# Tuning a nanobody against a Crp/Fnr family regulator

The target is a Crp/Fnr family transcriptional regulator from Chloroflexota, and the site is a patch of strands and adjoining loops.

Target sequence: MGSPPSTRAGLNHANRRPSKRLKTFDFLRGLDDATLARLADSATWKVFAPNAVVFWEGDVESNLCYLQYGLLKVLKASPDGREQVLRFIGAGEIFNAIGVLAKKPNPATAMALEESGIWLIPRHALEEIVRTHPHTAMQIIENMADKIISLVALAVDLSLKTVEARFAKLLDYRSCKEE

Starting nanobody: QVQLVESGGGSVQAGGSLRLSCAASGNIPDKYIMGWFRQAPGKEREGVAALYSGNGMAYYADSVKGRFTVSLDNAKNTVYLQMNSLKPEDTALYYCAANTQQRGLSLFAEDFYDYWGQGTQVTVSA

The two are predicted to dock like this:
Amino acid sequence: MGSPPSTRAGLNHANRRPSKRLKTFDFLRGLDDATLARLADSATWKVFAPNAVVFWEGDVESNLCYLQYGLLKVLKASPDGREQVLRFIGAGEIFNAIGVLAKKPNPATAMALEESGIWLIPRHALEEIVRTHPHTAMQIIENMADKIISLVALAVDLSLKTVEARFAKLLDYRSCKEE
Amino acid sequence: QVQLVESGGGSVQAGGSLRLSCAASGNIPDKYIMGWFRQAPGKEREGVAALYSGNGMAYYADSVKGRFTVSLDNAKNTVYLQMNSLKPEDTALYYCAANTQQRGLSLFAEDFYDYWGQGTQVTVSA
């Protein structure tokens, strides 16, 4: 595991600054520094190298994840390495809401595309923040709604491509037969 | 460092069964991927099955689906390959391999794996 972000050797700015950085991101806005510090004390910091798997399809993970820096892709893959990318996760975004809120296996794999620093926020810390700062719950709900919209768009694209591919194969088949 | 030792190979007639074992020792992380590969005479080594230790999900090459089952004994850090309904074309040197860094997703690619066993021979006669 790498350390949190650092500007120089010997300094761990992520440990000293997590509350300030968390404060500047969408779902954590409006929290005071003491609350952010308690959140950081409950959370686990992990750094993932490029191509590292953050979680696998089928994993049951009890942490809400917050991407402090880096870039992830969310995908389903066949064992031969073919990938269907479902979405990307950028700095400042939360993810794994399904795993932490529904306690269900992850439906897809998350992989780092570049070095990525991630806070893992346990369910109990999330419950405390939502109880004491209910606006954070609305921010999480809004984030999930945006993700649903993106999944609908992807599903439409895949359905249209499937129909077009099936139609193209039928036309090719008819051409070969008429020779 | 991780060391992998395969066992359980042997000779069997077509239709028979064998169970291969891959015992892992050394600095084994809590989560890893164990793969099974095979190399038939005169052919390239190919991926056969893989298992992710974190949730037990298993993956199979099309040629062995429904006949082979991979499983894990966490207490022993041992991965098994149960091979049923064996065919002469299953004759090969079988290797286990481990990815302990969880980087990449190409489970049947050789360069995905950091550690390799020395192999155990499986021979299936007609």

On the target, the site includes the aromatic W56, hydrophobic L75 and M111, acidic E57 and D59, and loop backbone around N51 and P79. Numbering runs sequentially along each chain and follows no antibody scheme.

Every structure here, and every gain, loss or lack of change, is estimated by computation rather than measured. Each variant makes substitutions in the nanobody and is compared with the parent, the best design up to that point.

## L105P

Q: L105 in CDR3 rests against target W56, L75 and M111. What does proline do here?

A: Predicted affinity decreases, and the variant has no reliable modelled placement. Proline probably loses leucine's reach into the hydrophobic patch while constraining the loop.

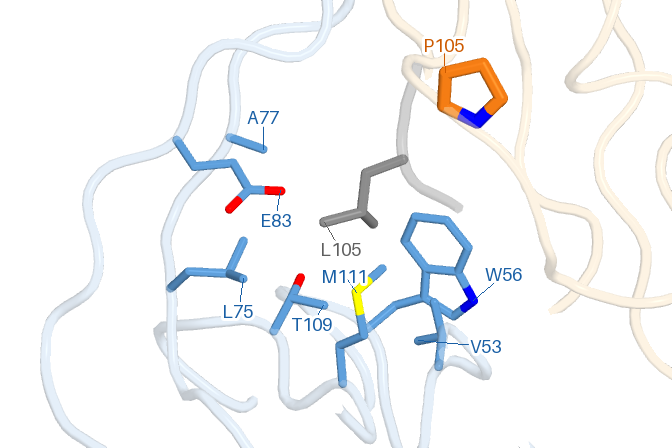
L105P laid onto the parent's pose near target W56, L75 and M111, with the old side chain gray, the new one orange and target residues blue. The close-ups each come from a single predicted structure, whose polar contacts are dashed; the text counts only contacts that most of the models share.

## G54Y and N55Q

Q: In CDR2, G54 grazes target D59, while N55 lies against target G58 and hydrogen-bonds to D59 and the E57 backbone. What if both grow?

A: The pair is expected to hurt. The new contacts are uncertain, but either larger residue might disturb this close polar fit.

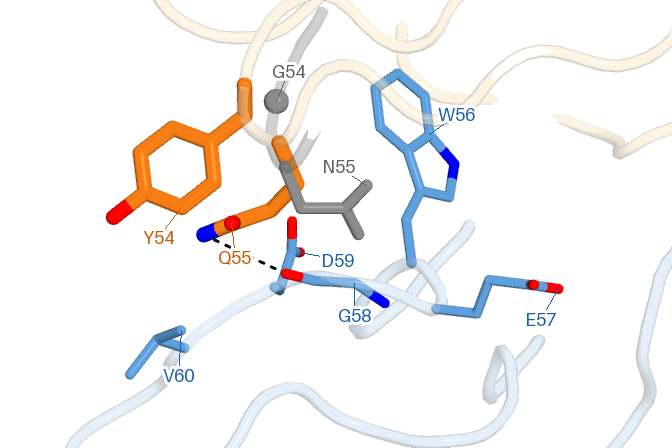
G54Y and N55Q beside target E57, G58 and D59.

## N55T

Q: How does threonine fare in place of N55, which hydrogen-bonds to target E57 and D59?

A: Predicted affinity decreases, with no dependable pose. Threonine is polar too, but may be too short to make the same bonds.

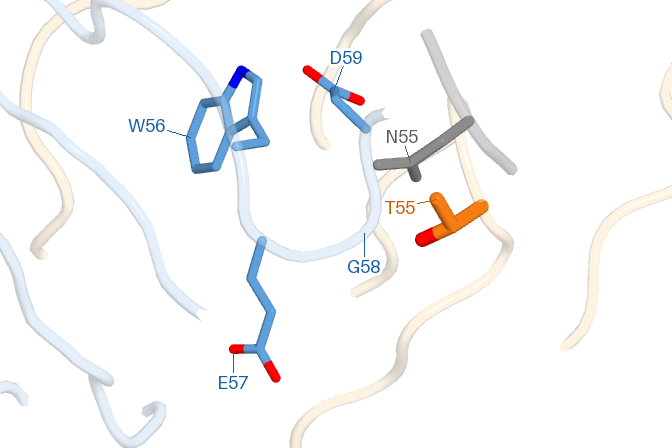
N55T near target E57, G58 and D59.

## S106G

Q: S106 in CDR3 only brushes target P79 and G81. What follows from removing its side chain?

A: The substitution is expected to hurt. No clear pose emerges, and serine's faint contacts do not explain the loss. Glycine may make the loop too flexible.

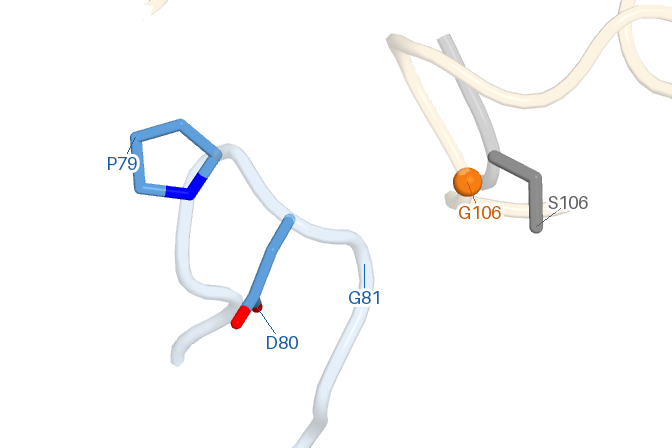
S106G beside target P79, D80 and G81.

## I33Q, N55Q and L105R

Q: I33 in CDR1 touches target W56, N55 bonds to target E57 and D59, and L105 covers the hydrophobic patch. What do two glutamines and an arginine do?

A: They decrease predicted affinity and leave the placement unsettled. Polar groups may suit the surface around target W56 poorly, though no substitution can be singled out.

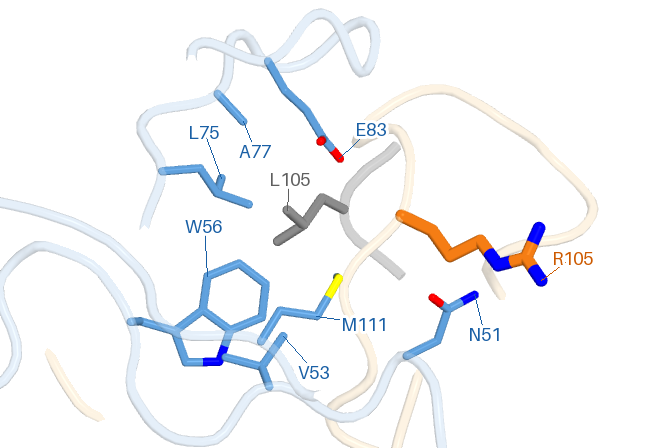
L105R laid onto the parent's pose near target W56, L75 and M111.

## Q102Y

Q: Q102 in CDR3 pairs its backbone with that of target V53 and hydrogen-bonds to target W56. What happens with tyrosine?

A: Predicted affinity increases, and this variant becomes the parent. Y102 trades those hydrogen bonds for packing against the same residues. Binder Y59 now touches and hydrogen-bonds to target W56, and binder L105 reaches target A77, while binder N55 loses contact with target G58. The added packing plausibly outweighs the lost bonds.

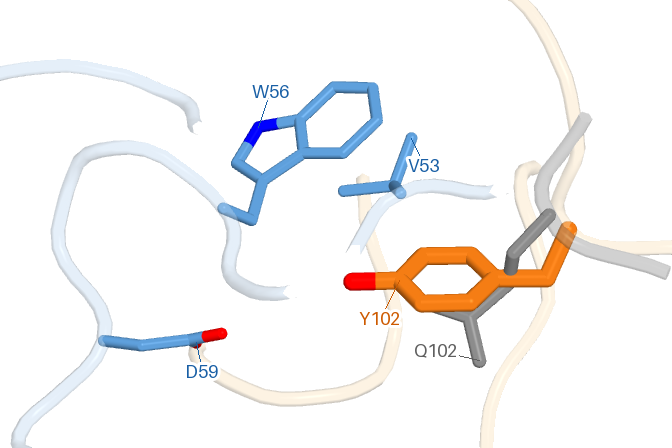
Q102Y with target V53, W56 and D59.

## Y52W, Y59F and S106L

Q: In CDR2, Y52 touches target W56 and hydrogen-bonds to target D59, while Y59 touches target P79 and bonds to W56. S106 skims target P79 and G81. What if all three lose their hydroxyls through these substitutions?

A: Predicted affinity decreases sharply, and no trustworthy complex results. Lost hydrogen bonds or tryptophan's bulk could contribute, but the effects cannot be separated.

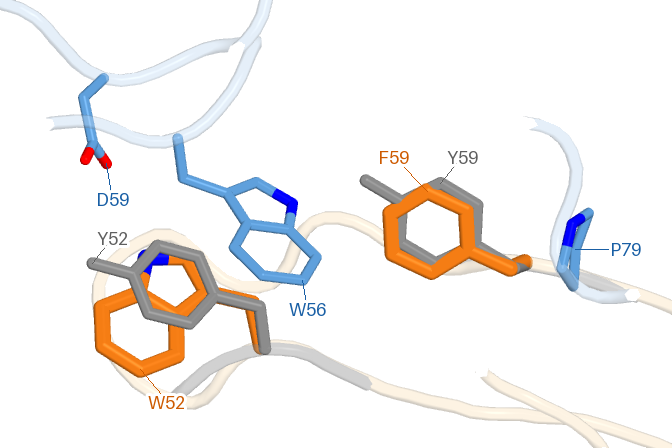
Y52W and Y59F laid onto the parent's pose near target W56, D59 and P79.

## Y102L, R103G and L105R

Q: Y102 lies against target V53 and W56, R103 against target N51 and A52, and L105 against target W56, L75, A77, T109 and M111. How does this CDR3 combination fare?

A: It is expected to hurt greatly. Its contacts cannot be assigned, but it may both strip away packing and push a charge into a largely hydrophobic patch.

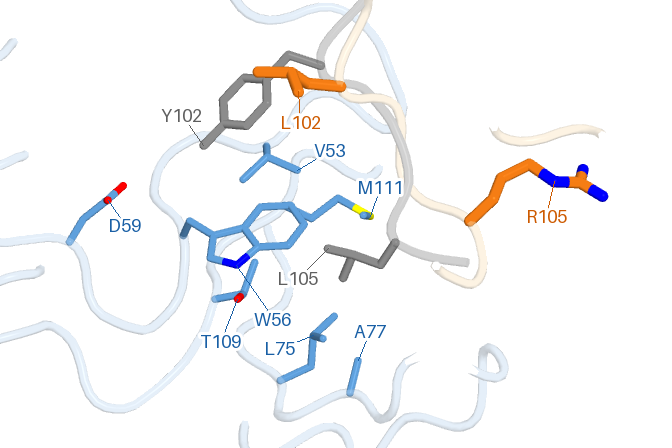
Y102L and L105R laid onto the parent's pose near target V53, W56, L75 and M111.

## I33V, Y52M and Y102L

Q: I33, Y52 and Y102 all touch target W56, with Y52 also bonding to target D59 and Y102 meeting target V53. What do smaller hydrophobic residues do?

A: A large decrease in predicted affinity follows, without a credible pose. Trimming several neighbours at once may leave target W56 poorly enclosed.

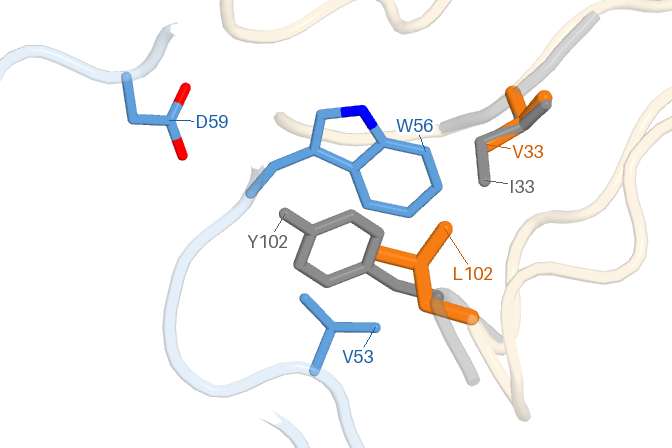
I33V and Y102L laid onto the parent's pose near target V53, W56 and D59.

## I33T, L105F and L107A

Q: I33, L105 and L107 each contact target W56, and L107 in CDR3 also rests on target P79 and bonds to its backbone. What comes of reshaping all three?

A: Predicted affinity decreases steeply, and the geometry is uncertain. Threonine and alanine offer less hydrophobic surface, while phenylalanine might crowd the space that leucine fills.

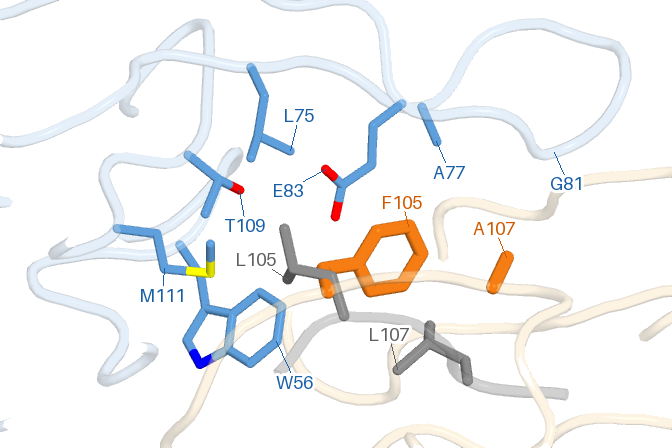
L105F and L107A with target W56, L75, A77 and M111.

## S106F

Q: S106 makes only glancing contact with target P79 and G81. What does an aromatic ring do there?

A: It is expected to hurt considerably, and the variant cannot be placed with confidence. A rigid, nonpolar ring may be a poor match for the loop carrying target D80.

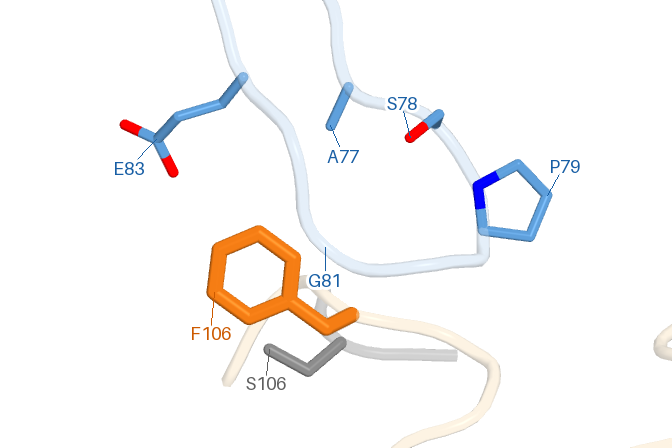
S106F near target S78, P79, G81 and E83.

## Y59L, G104E and F108H

Q: Y59 contacts target W56 and P79. In CDR3, G104 makes a backbone hydrogen bond with target N51, and F108 does so with target P79 while leaning on it. What is the effect of replacing them together?

A: Predicted affinity decreases greatly, with no settled pose. Glutamate may not fit where glycine approaches the target, and the other substitutions may weaken packing around target P79.

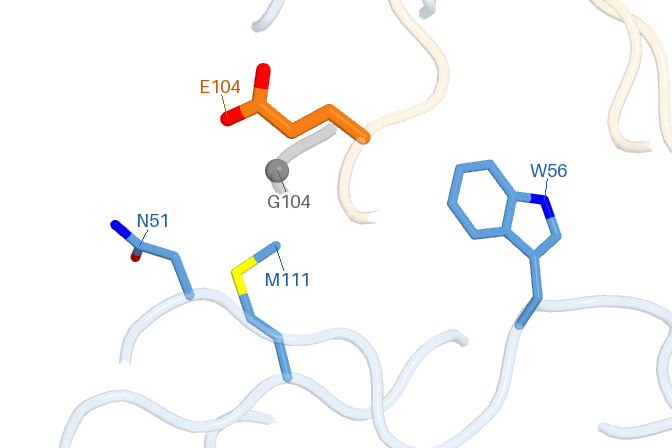
G104E laid onto the parent's pose near target N51, W56 and M111.

## M57I, Y102N and S106R

Q: M57 in CDR2 lies against target E57, Y102 covers target V53 and W56, and S106 brushes target P79 and G81. What do isoleucine, asparagine and arginine bring?

A: Together they are expected to help, and this variant becomes the parent. N102 recovers the backbone bond with target V53 and the hydrogen bond to W56. I57 only grazes target E57, and R106 lightly meets target P79, D80 and G81.

Elsewhere, binder L105 reaches target E83, binder N55 regains target G58 but loses its bond to D59, and binder Y59 lets go of target W56. This variant alone cannot show which substitution drives the gain.

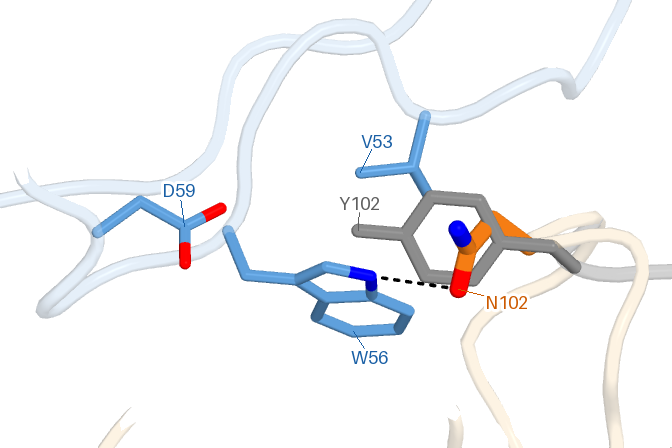
Y102N with target V53, W56 and D59.

## R106S

Q: R106 sits at the fringe of target P79, D80 and G81. What happens when it returns to serine?

A: Predicted affinity decreases sharply and the pose becomes unreliable, so arginine matters in this parent. Its light contacts do not explain so large an effect, though attraction to the acidic target D80 is one possibility.

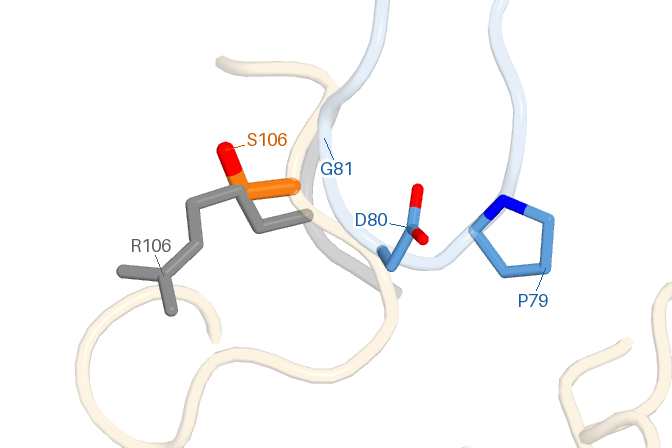
R106S beside target P79, D80 and G81.

## Y52R

Q: Y52 lies against target W56 and D59, hydrogen-bonding to the latter. How does arginine compare?

A: Predicted affinity is essentially unchanged, and the parent is kept. R52 still touches target W56 and bonds to the target E57 backbone, while binder N55 regains its bond to target D59. The exchanged polar contacts may roughly balance.

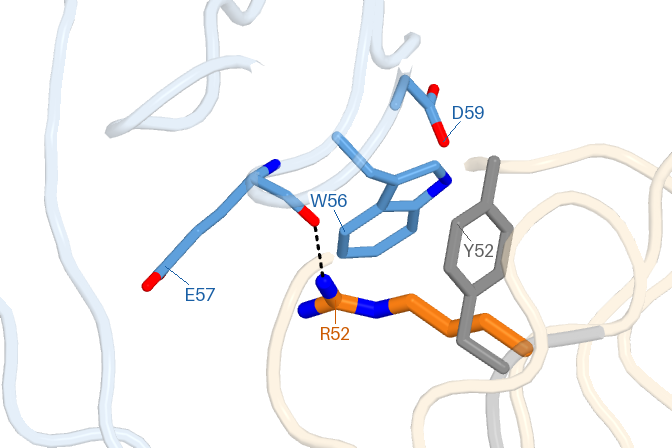
Y52R with target W56, E57 and D59.

## G104S

Q: G104 pairs its backbone with that of target N51. What does adding a small side chain do?

A: Serine is expected to hurt greatly, and no convincing placement is found. The position probably needs glycine's small size or backbone freedom, which also fits the variant containing G104E.

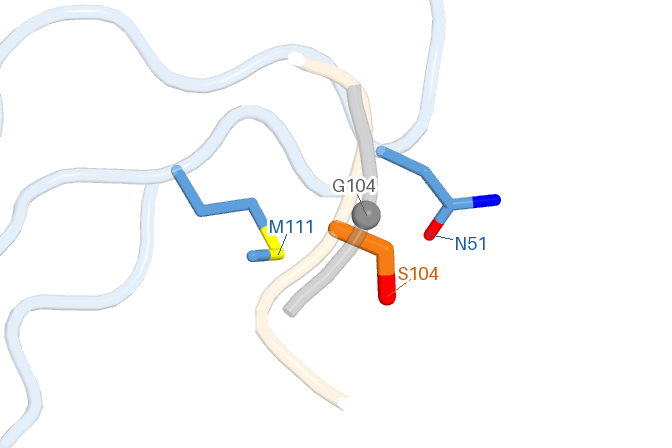
G104S near target N51 and M111.

## Y52V and L107M

Q: Y52 contacts target W56 and D59, while L107 rests on target P79 and bonds to its backbone. What do valine and methionine do?

A: Predicted affinity increases greatly, and both substitutions are carried forward. V52 keeps contact with target W56 but gives up D59. M107 spans target W56 and P79 and retains the backbone bond. Binder N55 bonds to target D59 again, binder R106 settles against target G81, and binder F108 regains a backbone bond with target P79.

Flexible methionine and compact valine may let the loops seat more closely, but neither is tested alone.

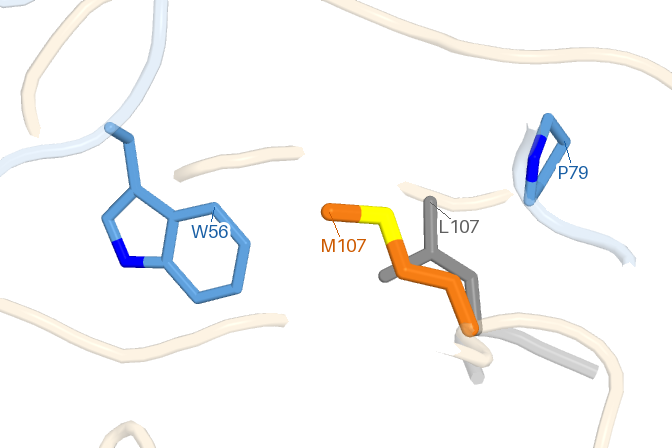
L107M with target W56 and P79.

## Y52V, M57I, Q102N, S106R and L107M together

The best design overall carries these five substitutions. Its predicted affinity is far above that of the starting nanobody, although confidence in the modelled interface is only moderate.

Final sequence: QVQLVESGGGSVQAGGSLRLSCAASGNIPDKYIMGWFRQAPGKEREGVAALVSGNGIAYYADSVKGRFTVSLDNAKNTVYLQMNSLKPEDTALYYCAANTQNRGLRMFAEDFYDYWGQGTQVTVSA

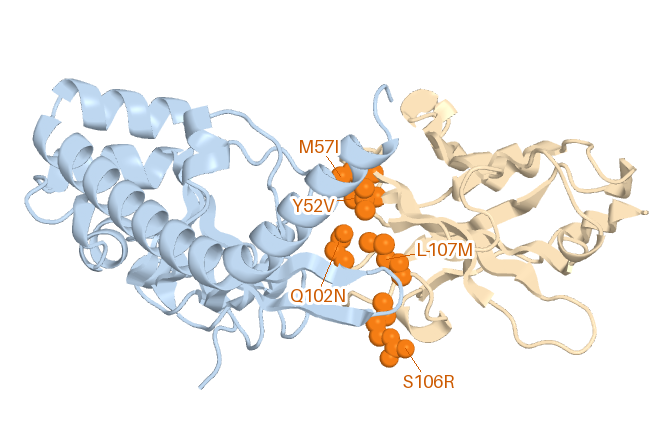
The whole final complex, with the target pale blue, the binder pale orange and side chains that differ from the start as orange spheres.

## What this target wants from a binder

The predictions favor a hydrophobic surround for target W56, supplied by binder I33, V52, L105, M107 and F112. Leucine at 105 also reaches target L75 and M111, and methionine at 107 joins binder Y59 and F108 against target P79. Position 52 does not need an aromatic ring, since both arginine and valine maintain contact with target W56.

They also favor a CDR3 held by backbone hydrogen bonds: N102 to target V53, G104 to target N51, and M107 and F108 to target P79. Position 102 can work through asparagine's hydrogen bonding or tyrosine's packing, while single substitutions strongly support glycine at 104 and arginine at 106. Among the polar contacts, asparagine at 55 suits target E57 and D59. The final model also shows binder K31 in a salt bridge with target D59 and binder R103 bonding to the target P50 backbone, though neither is tested in isolation.

The predictions argue against proline at 105, threonine at 55, serine at 104, and glycine, phenylalanine or a return to serine at 106. With less certainty, because the evidence comes from combined substitutions, they also disfavor a charge at 105 and smaller or more polar residues at 33.